# Substitutions in a minibinder against a DUF1874 protein

The target is a bacterial DUF1874 domain-containing protein.

Target sequence: MFKAILSTTVLPIDGTYCVRTLTGTEREDALRSLAGVPHYVGHPDTKKIVEALGAVPAPSKLFSGLAIGERALCFPIKQGLSSRGQEGFSSPHQAVEEIEKLDVRVITRLE

Starting binder: SREERERLISDLEVRYRLRRDGRRFEADARITWDIRRRGNVVRIRQVIDYESEGDFSDRDTNDVLSRFIGQITEDDMRRNPRQRLDIDEQ

Here is the predicted structure of the unmutated complex.
Amino acid sequence: MFKAILSTTVLPIDGTYCVRTLTGTEREDALRSLAGVPHYVGHPDTKKIVEALGAVPAPSKLFSGLAIGERALCFPIKQGLSSRGQEGFSSPHQAVEEIEKLDVRVITRLE
Amino acid sequence: SREERERLISDLEVRYRLRRDGRRFEADARITWDIRRRGNVVRIRQVIDYESEGDFSDRDTNDVLSRFIGQITEDDMRRNPRQRLDIDEQ
């Protein structure tokens, strides 16, 4: 289903990517499909959320990219987190149980 | 960023220098983003060009660039469509 769970939409490989924010039923279905999916998420709150949904820490610290047609799920760190909370990105923005407020995006490699 | 609402074209140039345990790594990279929005869909064409010197493998170079790229946000590129960064680490 998803090759990986990421916290950024910028990938380490040249290419063309389609990024789409998930809403409604599609968002909920994606969140239910995380069991066993490797994640590369470092932010503590986001990490707790995706692992509670069944994702596993990736065996490597570095994501190697997507093949054409592969998809990744992204929980981006919102720009406003640093402006809403404590200095820097070290402050949690939301509690783990507030999953409904997280942006969920799908990234597909097209080329 | 261009002022067109549906398109962002950005160039980021990075000069990165690392010195660790008597070894040196230098890289000059140019990251080009061509970002277009159509409703709820964002299409991103990304090109990374780099040149590096030192005792580091291609994997080490990719590790450094990937870590740095992961810190760049779309909003940064929108505010500063042509940006140069000099990064020195030890």
């Amino acid at each position: 289903m998803f090759k990986a769970i990421l916290s950024t939409t910028v990938l380490p490989i040249d290419g063309t990517y389609c990024v789409r924010t998930l809403t409604g039923t599609e968002r909920e279905d994606a969140l239910r499909s995380l069991a066993g999916v490797p994640h590369y998420v470092g932010h503590p709150d986001t990490k707790k959320i995706v692992e509670a949904l069944g994702a596993v820490p990736a065996p490597s610290k570095l994501f190697s990219g997507l093949a054409i047609g592969e998809r990744a799920l992204c929980f981006p760190i919102k720009q406003g987190l640093s402006s809403r909370g404590q200095e820097g990105f070290s402050s949690p923005h939301q509690a783990v149980e507030e999953i409904e407020k997280l942006d969920v995006r799908v990234i597909t490699r097209l080329e | 960023s261009r002022e067109e609402r549906e398109r962002l074209i950005s160039d980021l140039e990075v000069r990165y220098r690392l010195r660790r345990d008597g070894r040196r790594f230098e890289a000059d990279a140019r990251i080009t983003w061509d970002i277009r929005r159509r409703g709820n869909v964002v299409r991103i064409r990304q090109v990374i060009d780099y040149e590096s010197e030192g005792d580091f493998s291609d994997r080490d170079t990719n590790d450094v660039l990937s870590r740095f790229i992961g810190q760049i946000t779309e909003d940064d590129m929108r505010r500063n469509p042509r940006q140069r960064l000099d990064i020195d680490e030890q």

All structures and binding effects here are computed predictions, not experimental measurements.

## Candidate 1: S66A

Problem. S66, in the binder's first helix, grazes target P12. Is S66A predicted to favour binding?

Solution. No, it is unfavourable. The candidate has no reliable placement on the target, so contacts cannot explain why. The starting binder remains the working design.

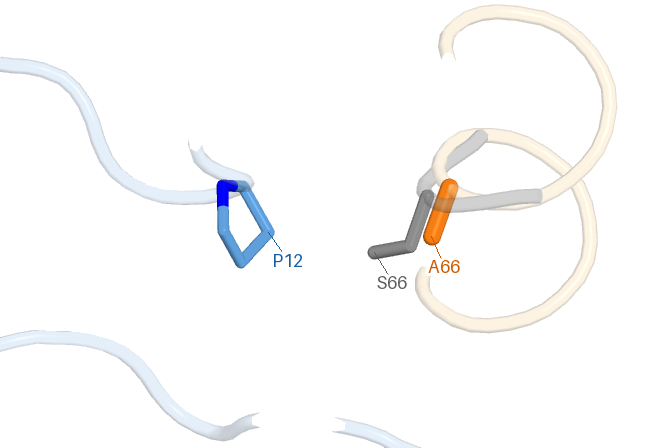
S66A is overlaid on the earlier pose beside target P12, with the old side chain gray, the new one orange and target residues blue. Dashes in these pictures mark polar contacts in a single prediction; the text goes by what most predictions agree on, which may be fewer bonds.

## Candidate 2: V42E

Problem. V42, in the binder's third strand, pairs its backbone with target V19. Is predicted binding lower or higher after V42E?

Solution. Lower, and the substitution is dropped. The binding mode becomes uncertain, leaving the cause open.

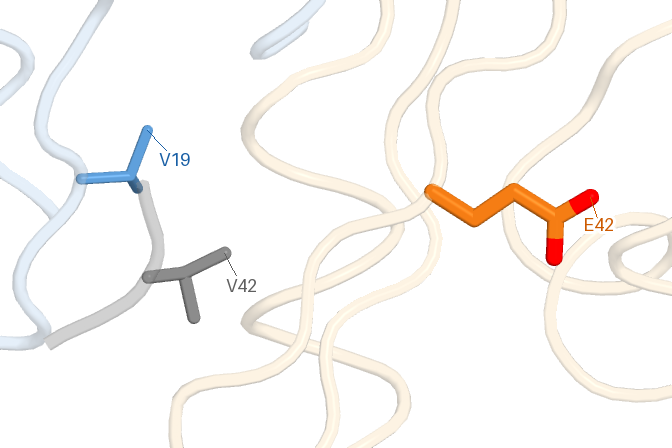
V42E is overlaid on the earlier pose beside target V19.

## Candidate 3: W33L

Problem. W33, in the binder's second strand, rests against target V10. W33L would impair predicted recognition: true?

Solution. True, so W33 stays. No dependable pose emerges, but leucine may be too short to reach V10.

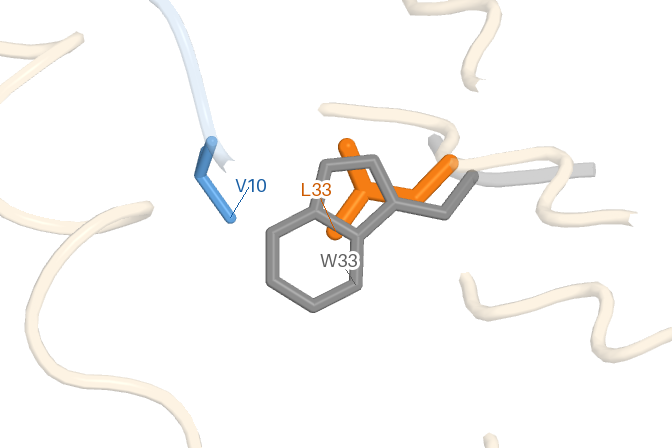
W33L is overlaid on the earlier pose beside target V10.

## Candidate 4: W33L and Q46L

Problem. Binder W33 and third-strand Q46 both touch target V10. Q46 also hydrogen-bonds to the backbone of target L11 and pairs with G15. Would W33L with Q46L be expected to raise or lower binding?

Solution. Lower it, most likely, and neither is kept. The pose is unresolved. Leucine lacks glutamine's hydrogen-bonding amide, but W33L already does harm alone, so the share due to Q46L is unknown.

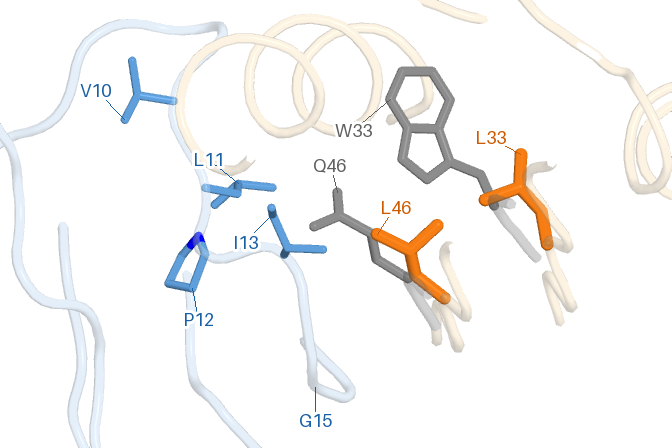
Q46L and W33L appear with target V10, L11, P12, I13 and G15.

## Candidate 5: R43I and Q46V

Problem. On the binder's third strand, R43 touches target T16 and forms a salt bridge with E111, while Q46 meets target V10, L11 and G15. Would a variant with R43I and Q46V beat the working design in predicted binding?

Solution. Probably not; it would fall short. Without a trustworthy pose, this result alone cannot separate the substitutions.

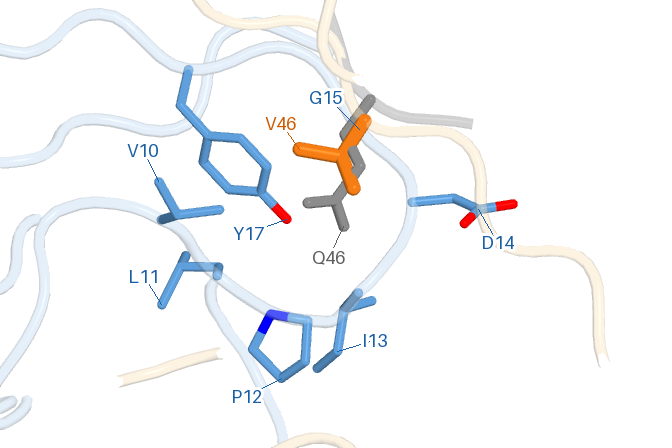
Q46V appears with target V10 through G15 and Y17.

## Candidate 6: N40Q

Problem. Binder loop residue N40 hydrogen-bonds to the backbone of target T21. Is N40Q a favourable change for predicted binding?

Solution. No, unfavourable, so N40 stays. The complex is poorly defined, though a longer side chain might misplace the amide.

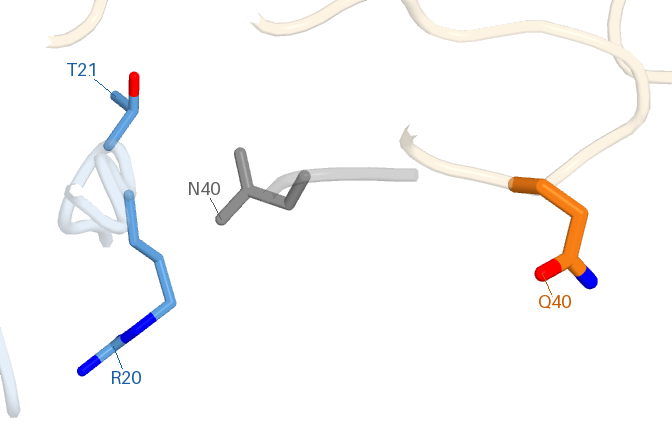
N40Q is overlaid on the earlier pose beside target R20 and T21.

## Candidate 7: V41E and Q46V

Problem. In the binder's third strand, V41 lies against target R20, and Q46 meets target V10, L11 and G15. Is computed binding lower or higher after V41E with Q46V?

Solution. Lower, and both are dropped. Glutamate could in principle attract R20, but no credible pose shows this, and neither substitution is tested alone.

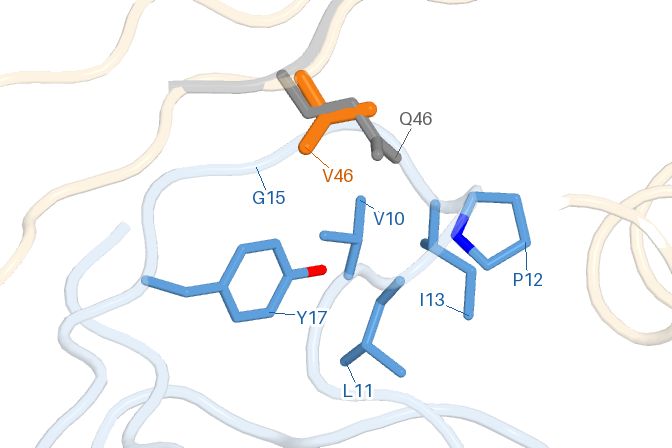
Q46V appears with target V10 through I13, G15 and Y17.

## Candidate 8: R43I

Problem. Binder R43 contacts target T16 and pairs its charge with E111. R43I would impair predicted recognition: true?

Solution. Not true; recognition is predicted to improve, and R43I enters the working design. I43 sits against target C18. A branched, nonpolar side chain suits both a strand and this neighbour, which may outweigh the lost salt bridge. The result also points to Q46V as the liability in candidate 5.

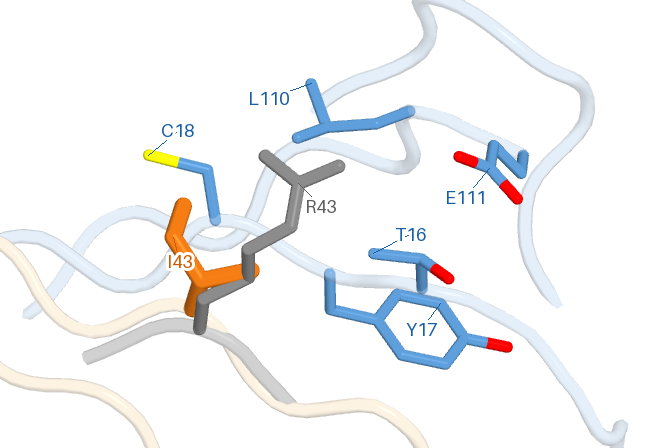
R43I appears with target T16, Y17, C18, L110 and E111.

## Candidate 9: I43T

Problem. Binder I43 leans on target C18. Would I43T be expected to raise or lower binding?

Solution. Lower it, most likely, so I43 stays. T43 only brushes target T16, Y17 and C18. Binder I44 loses its packing against target V19, although binder G70 gains a backbone hydrogen bond to target T8. Threonine is also branched, so nonpolar bulk seems to matter.

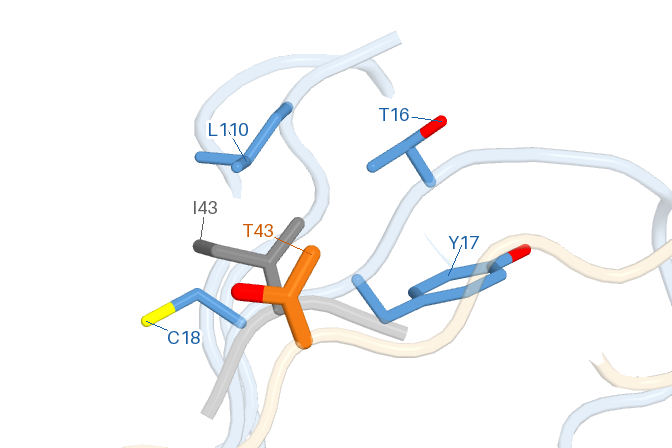
I43T appears with target T16, Y17, C18 and L110.

## Candidate 10: D75Y

Problem. D75, in the binder's second helix, just reaches target K78. Would a D75Y variant be expected to bind better than the working design?

Solution. Probably not; it would fall short. Y75 finds no lasting partner, and binder W33 loses contact with target T9. Removing a negative charge near K78 may contribute.

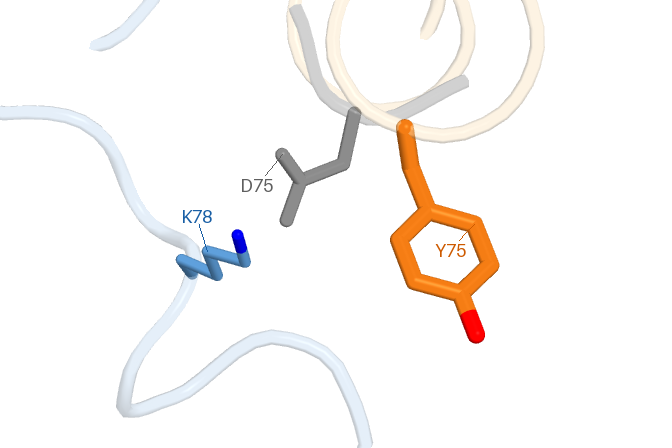
D75Y appears with target K78.

## Candidate 11: I44Q and D76E

Problem. Binder I44, on the third strand, pairs with the backbone of target Y17 and touches V19. Binder D76, on the second helix, touches target G80 and hydrogen-bonds to the L81 backbone. Is I44Q with D76E predicted to favour binding?

Solution. No, it is strongly unfavourable, and neither is kept. No convincing pose remains. Placing a polar group against V19 or lengthening the acid could each be responsible.

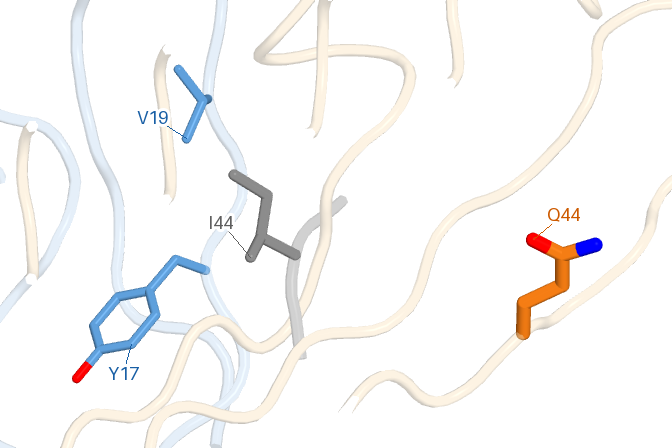
I44Q is overlaid on the earlier pose beside target Y17 and V19.

## Candidate 12: W33L, Q46T and D76T

Problem. Binder W33 now covers target T9 and V10. Binder Q46 touches target V10 and bonds to the backbones of L11, I13 and G15, while binder D76 meets target G80 and L81. Is modelled binding lower or higher after W33L, Q46T and D76T?

Solution. Lower, and all are dropped. L33 and T76 have no stable contacts, and T46 keeps only the G15 pairing. The binder shifts: its R59 meets target L62, its T73 meets target T9 and V19, and its I44 leaves V19. The shorter side chains may collectively lack reach.

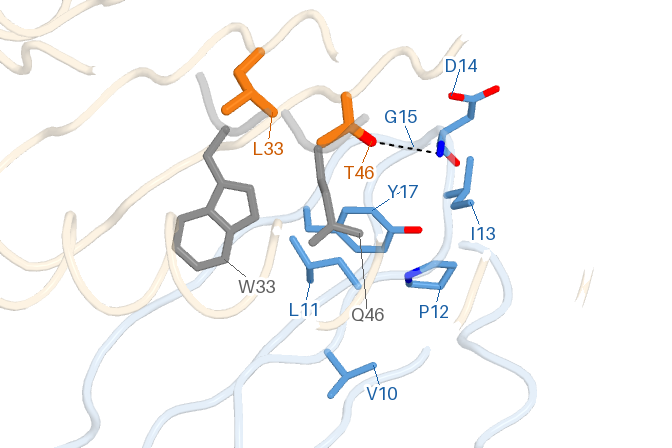
Q46T and W33L appear with target V10 through G15 and Y17.

## Candidate 13: N40Y

Problem. In the working design, loop residue N40 skims target R20. N40Y would impair predicted recognition: true?

Solution. True, and severely, so N40 stays. The binder cannot be placed reliably. Since glutamine also fares worse, this loop may tolerate larger side chains poorly.

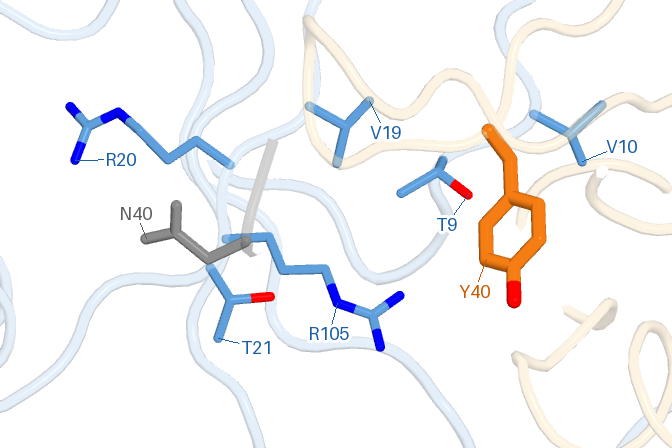
N40Y is overlaid on the earlier pose near target T9, V10, V19, R20, T21 and R105.

## Candidate 14: V42E

Problem. Binder V42 pairs its backbone with target V19. Relative to the working design, would V42E be expected to raise or lower binding?

Solution. Raise it, most likely, and V42E is carried forward. E42 makes the same backbone pairing, so contacts do not explain the gain. This substitution does harm in candidate 2, which lacks only R43I, so its effect appears to depend on its neighbour.

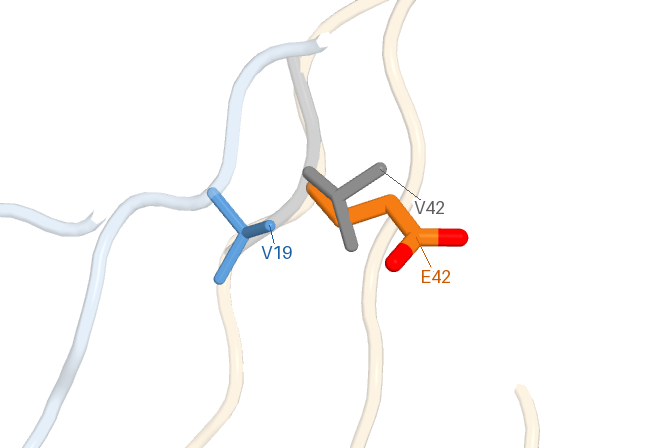
V42E appears with target V19.

## Candidate 15: W33R

Problem. Binder W33 lies across target T9 and V10. Would a W33R variant beat the working design in predicted binding?

Solution. Probably not; they would be about even, and the working design stands. R33 still touches V10 and hydrogen-bonds to the side chain and backbone of T9. However, binder I72 leaves V10, and binder E74 loses its salt bridge with target R105. The gains and losses plausibly cancel.

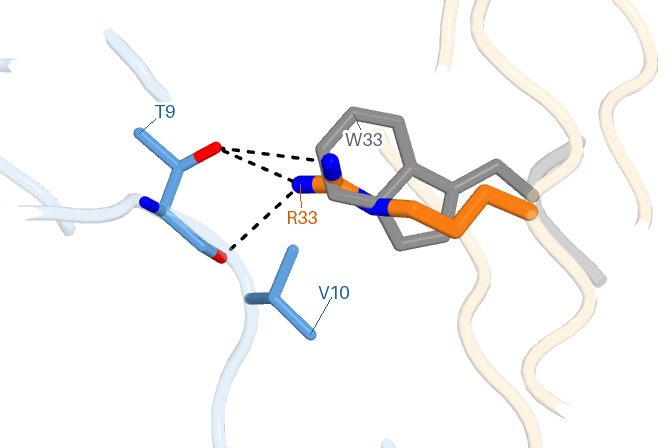
W33R appears with target T9 and V10.

## Candidate 16: Q46W

Problem. Binder Q46 hydrogen-bonds to the backbones of target L11 and I13 and pairs with G15. Is Q46W favourable for predicted binding?

Solution. No, it is highly unfavourable, so Q46 stays. The pose is uncertain, but a rigid indole probably cannot reproduce glutamine's bonds to this loop and may crowd it.

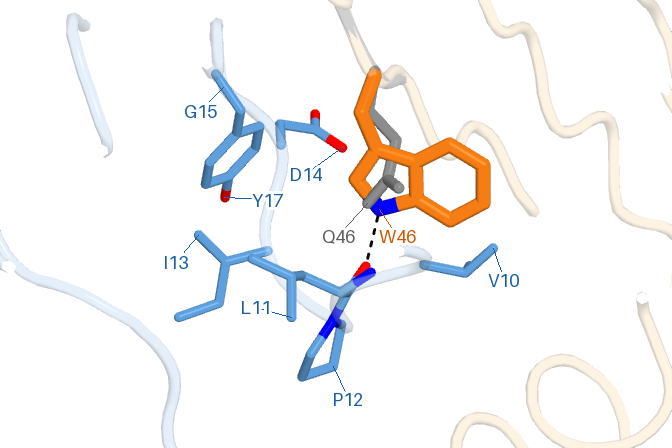
Q46W appears with target V10 through G15 and Y17.

## Candidate 17: V47R and S66A

Problem. The binder's third-strand V47 lightly contacts target D14, and its helical S66 now rests on target L62. Is predicted binding lower or higher after V47R with S66A?

Solution. Higher, and both join the working design. R47 lies against D14 and forms a salt bridge with it, while A66 retains L62. Binder I48 gains contact with target I13, and binder D76 hydrogen-bonds to target S82. Charge pairing is a plausible reason, given the earlier setback with S66A alone, but neither substitution is isolated in this background.

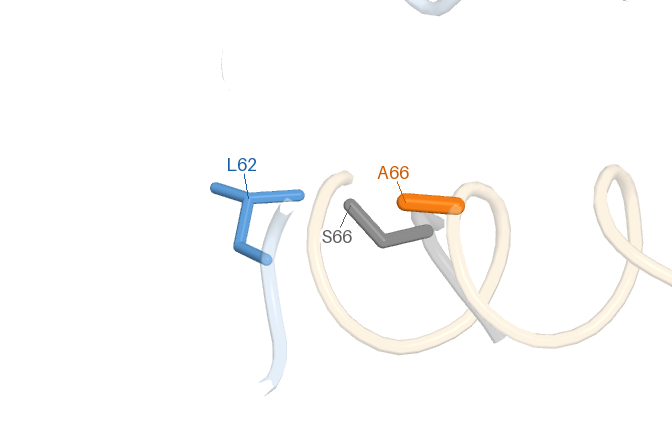
S66A appears beside target L62, with the old binder overlaid on the new pose.

## Candidate 18: W33R, N62R and D63R

Problem. Binder W33 touches target V10, while N62 and D63, in the binder's first helix, have no persistent target partners. Together, W33R, N62R and D63R would impair predicted recognition: true?

Solution. Not true; predicted recognition improves, and all are kept. Binder R33 bonds to target T9 and touches V10. Binder R62 rests on target P12 and forms a salt bridge with D14. Binder R63 lies along target P12, L62 and S64, hydrogen-bonding to S60 and the L62 backbone.

Binder R59, V64 and A66 gain contacts with target S64, L62 and V10, respectively. In exchange, binder Q46 loses target I13 and Y17, and binder I48 loses I13. Arginine's reach probably lets the helix engage the target's loops, though no single substitution can take the credit.

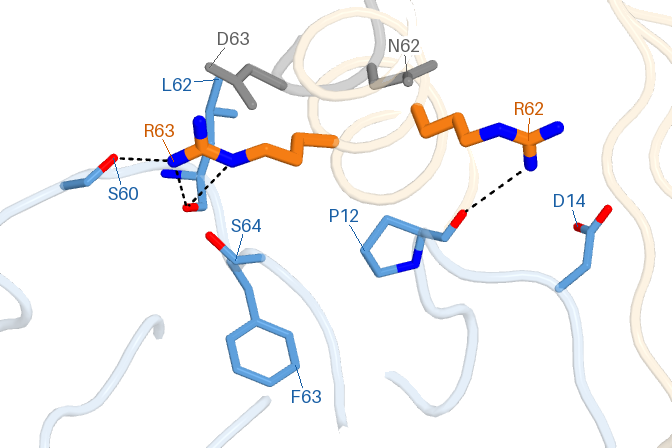
D63R and N62R appear with target P12, D14, S60, L62, F63 and S64, with the old binder overlaid on the new pose.

## What the target wants from a binder

Candidate 18 is the best design, with far better predicted binding than the start and a confidently modelled interface. It carries W33R, V42E, R43I, V47R, N62R, D63R and S66A.

Final binder: SREERERLISDLEVRYRLRRDGRRFEADARITRDIRRRGNVEIIRQRIDYESEGDFSDRDTRRVLARFIGQITEDDMRRNPRQRLDIDEQ

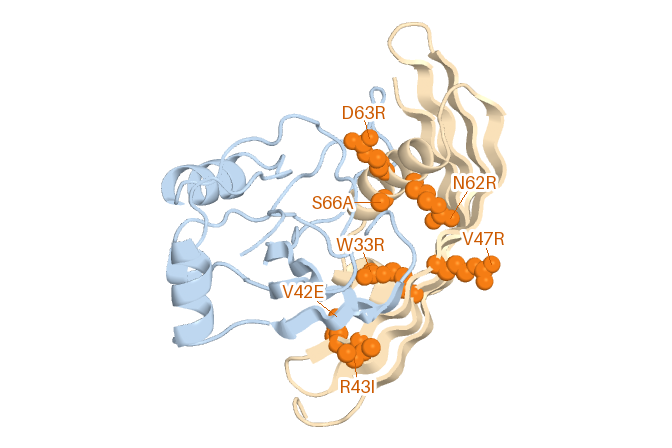
The final complex shows the target in pale blue and the binder in pale orange, with side chains that differ from the start as orange spheres.

The predictions favour a binder strand that pairs its backbone with target G15, Y17 and V19. Along it, they favour nonpolar bulk at binder position 43 against target C18, probably also at 44 against target V19, and glutamine at 46 to bond with the target's loop backbone. Glutamate at binder position 42 helps only in the background containing I43.

Around that strand, the favoured combinations place arginines at binder positions 47 and 62 near target D14, and at 63 against the target's S60 to S64 loop. Binder position 33 accepts tryptophan or arginine, both long enough to reach target V10.

The predictions disfavour enlarging binder N40, replacing Q46, and placing leucine at 33, threonine at 43 or tyrosine at 75.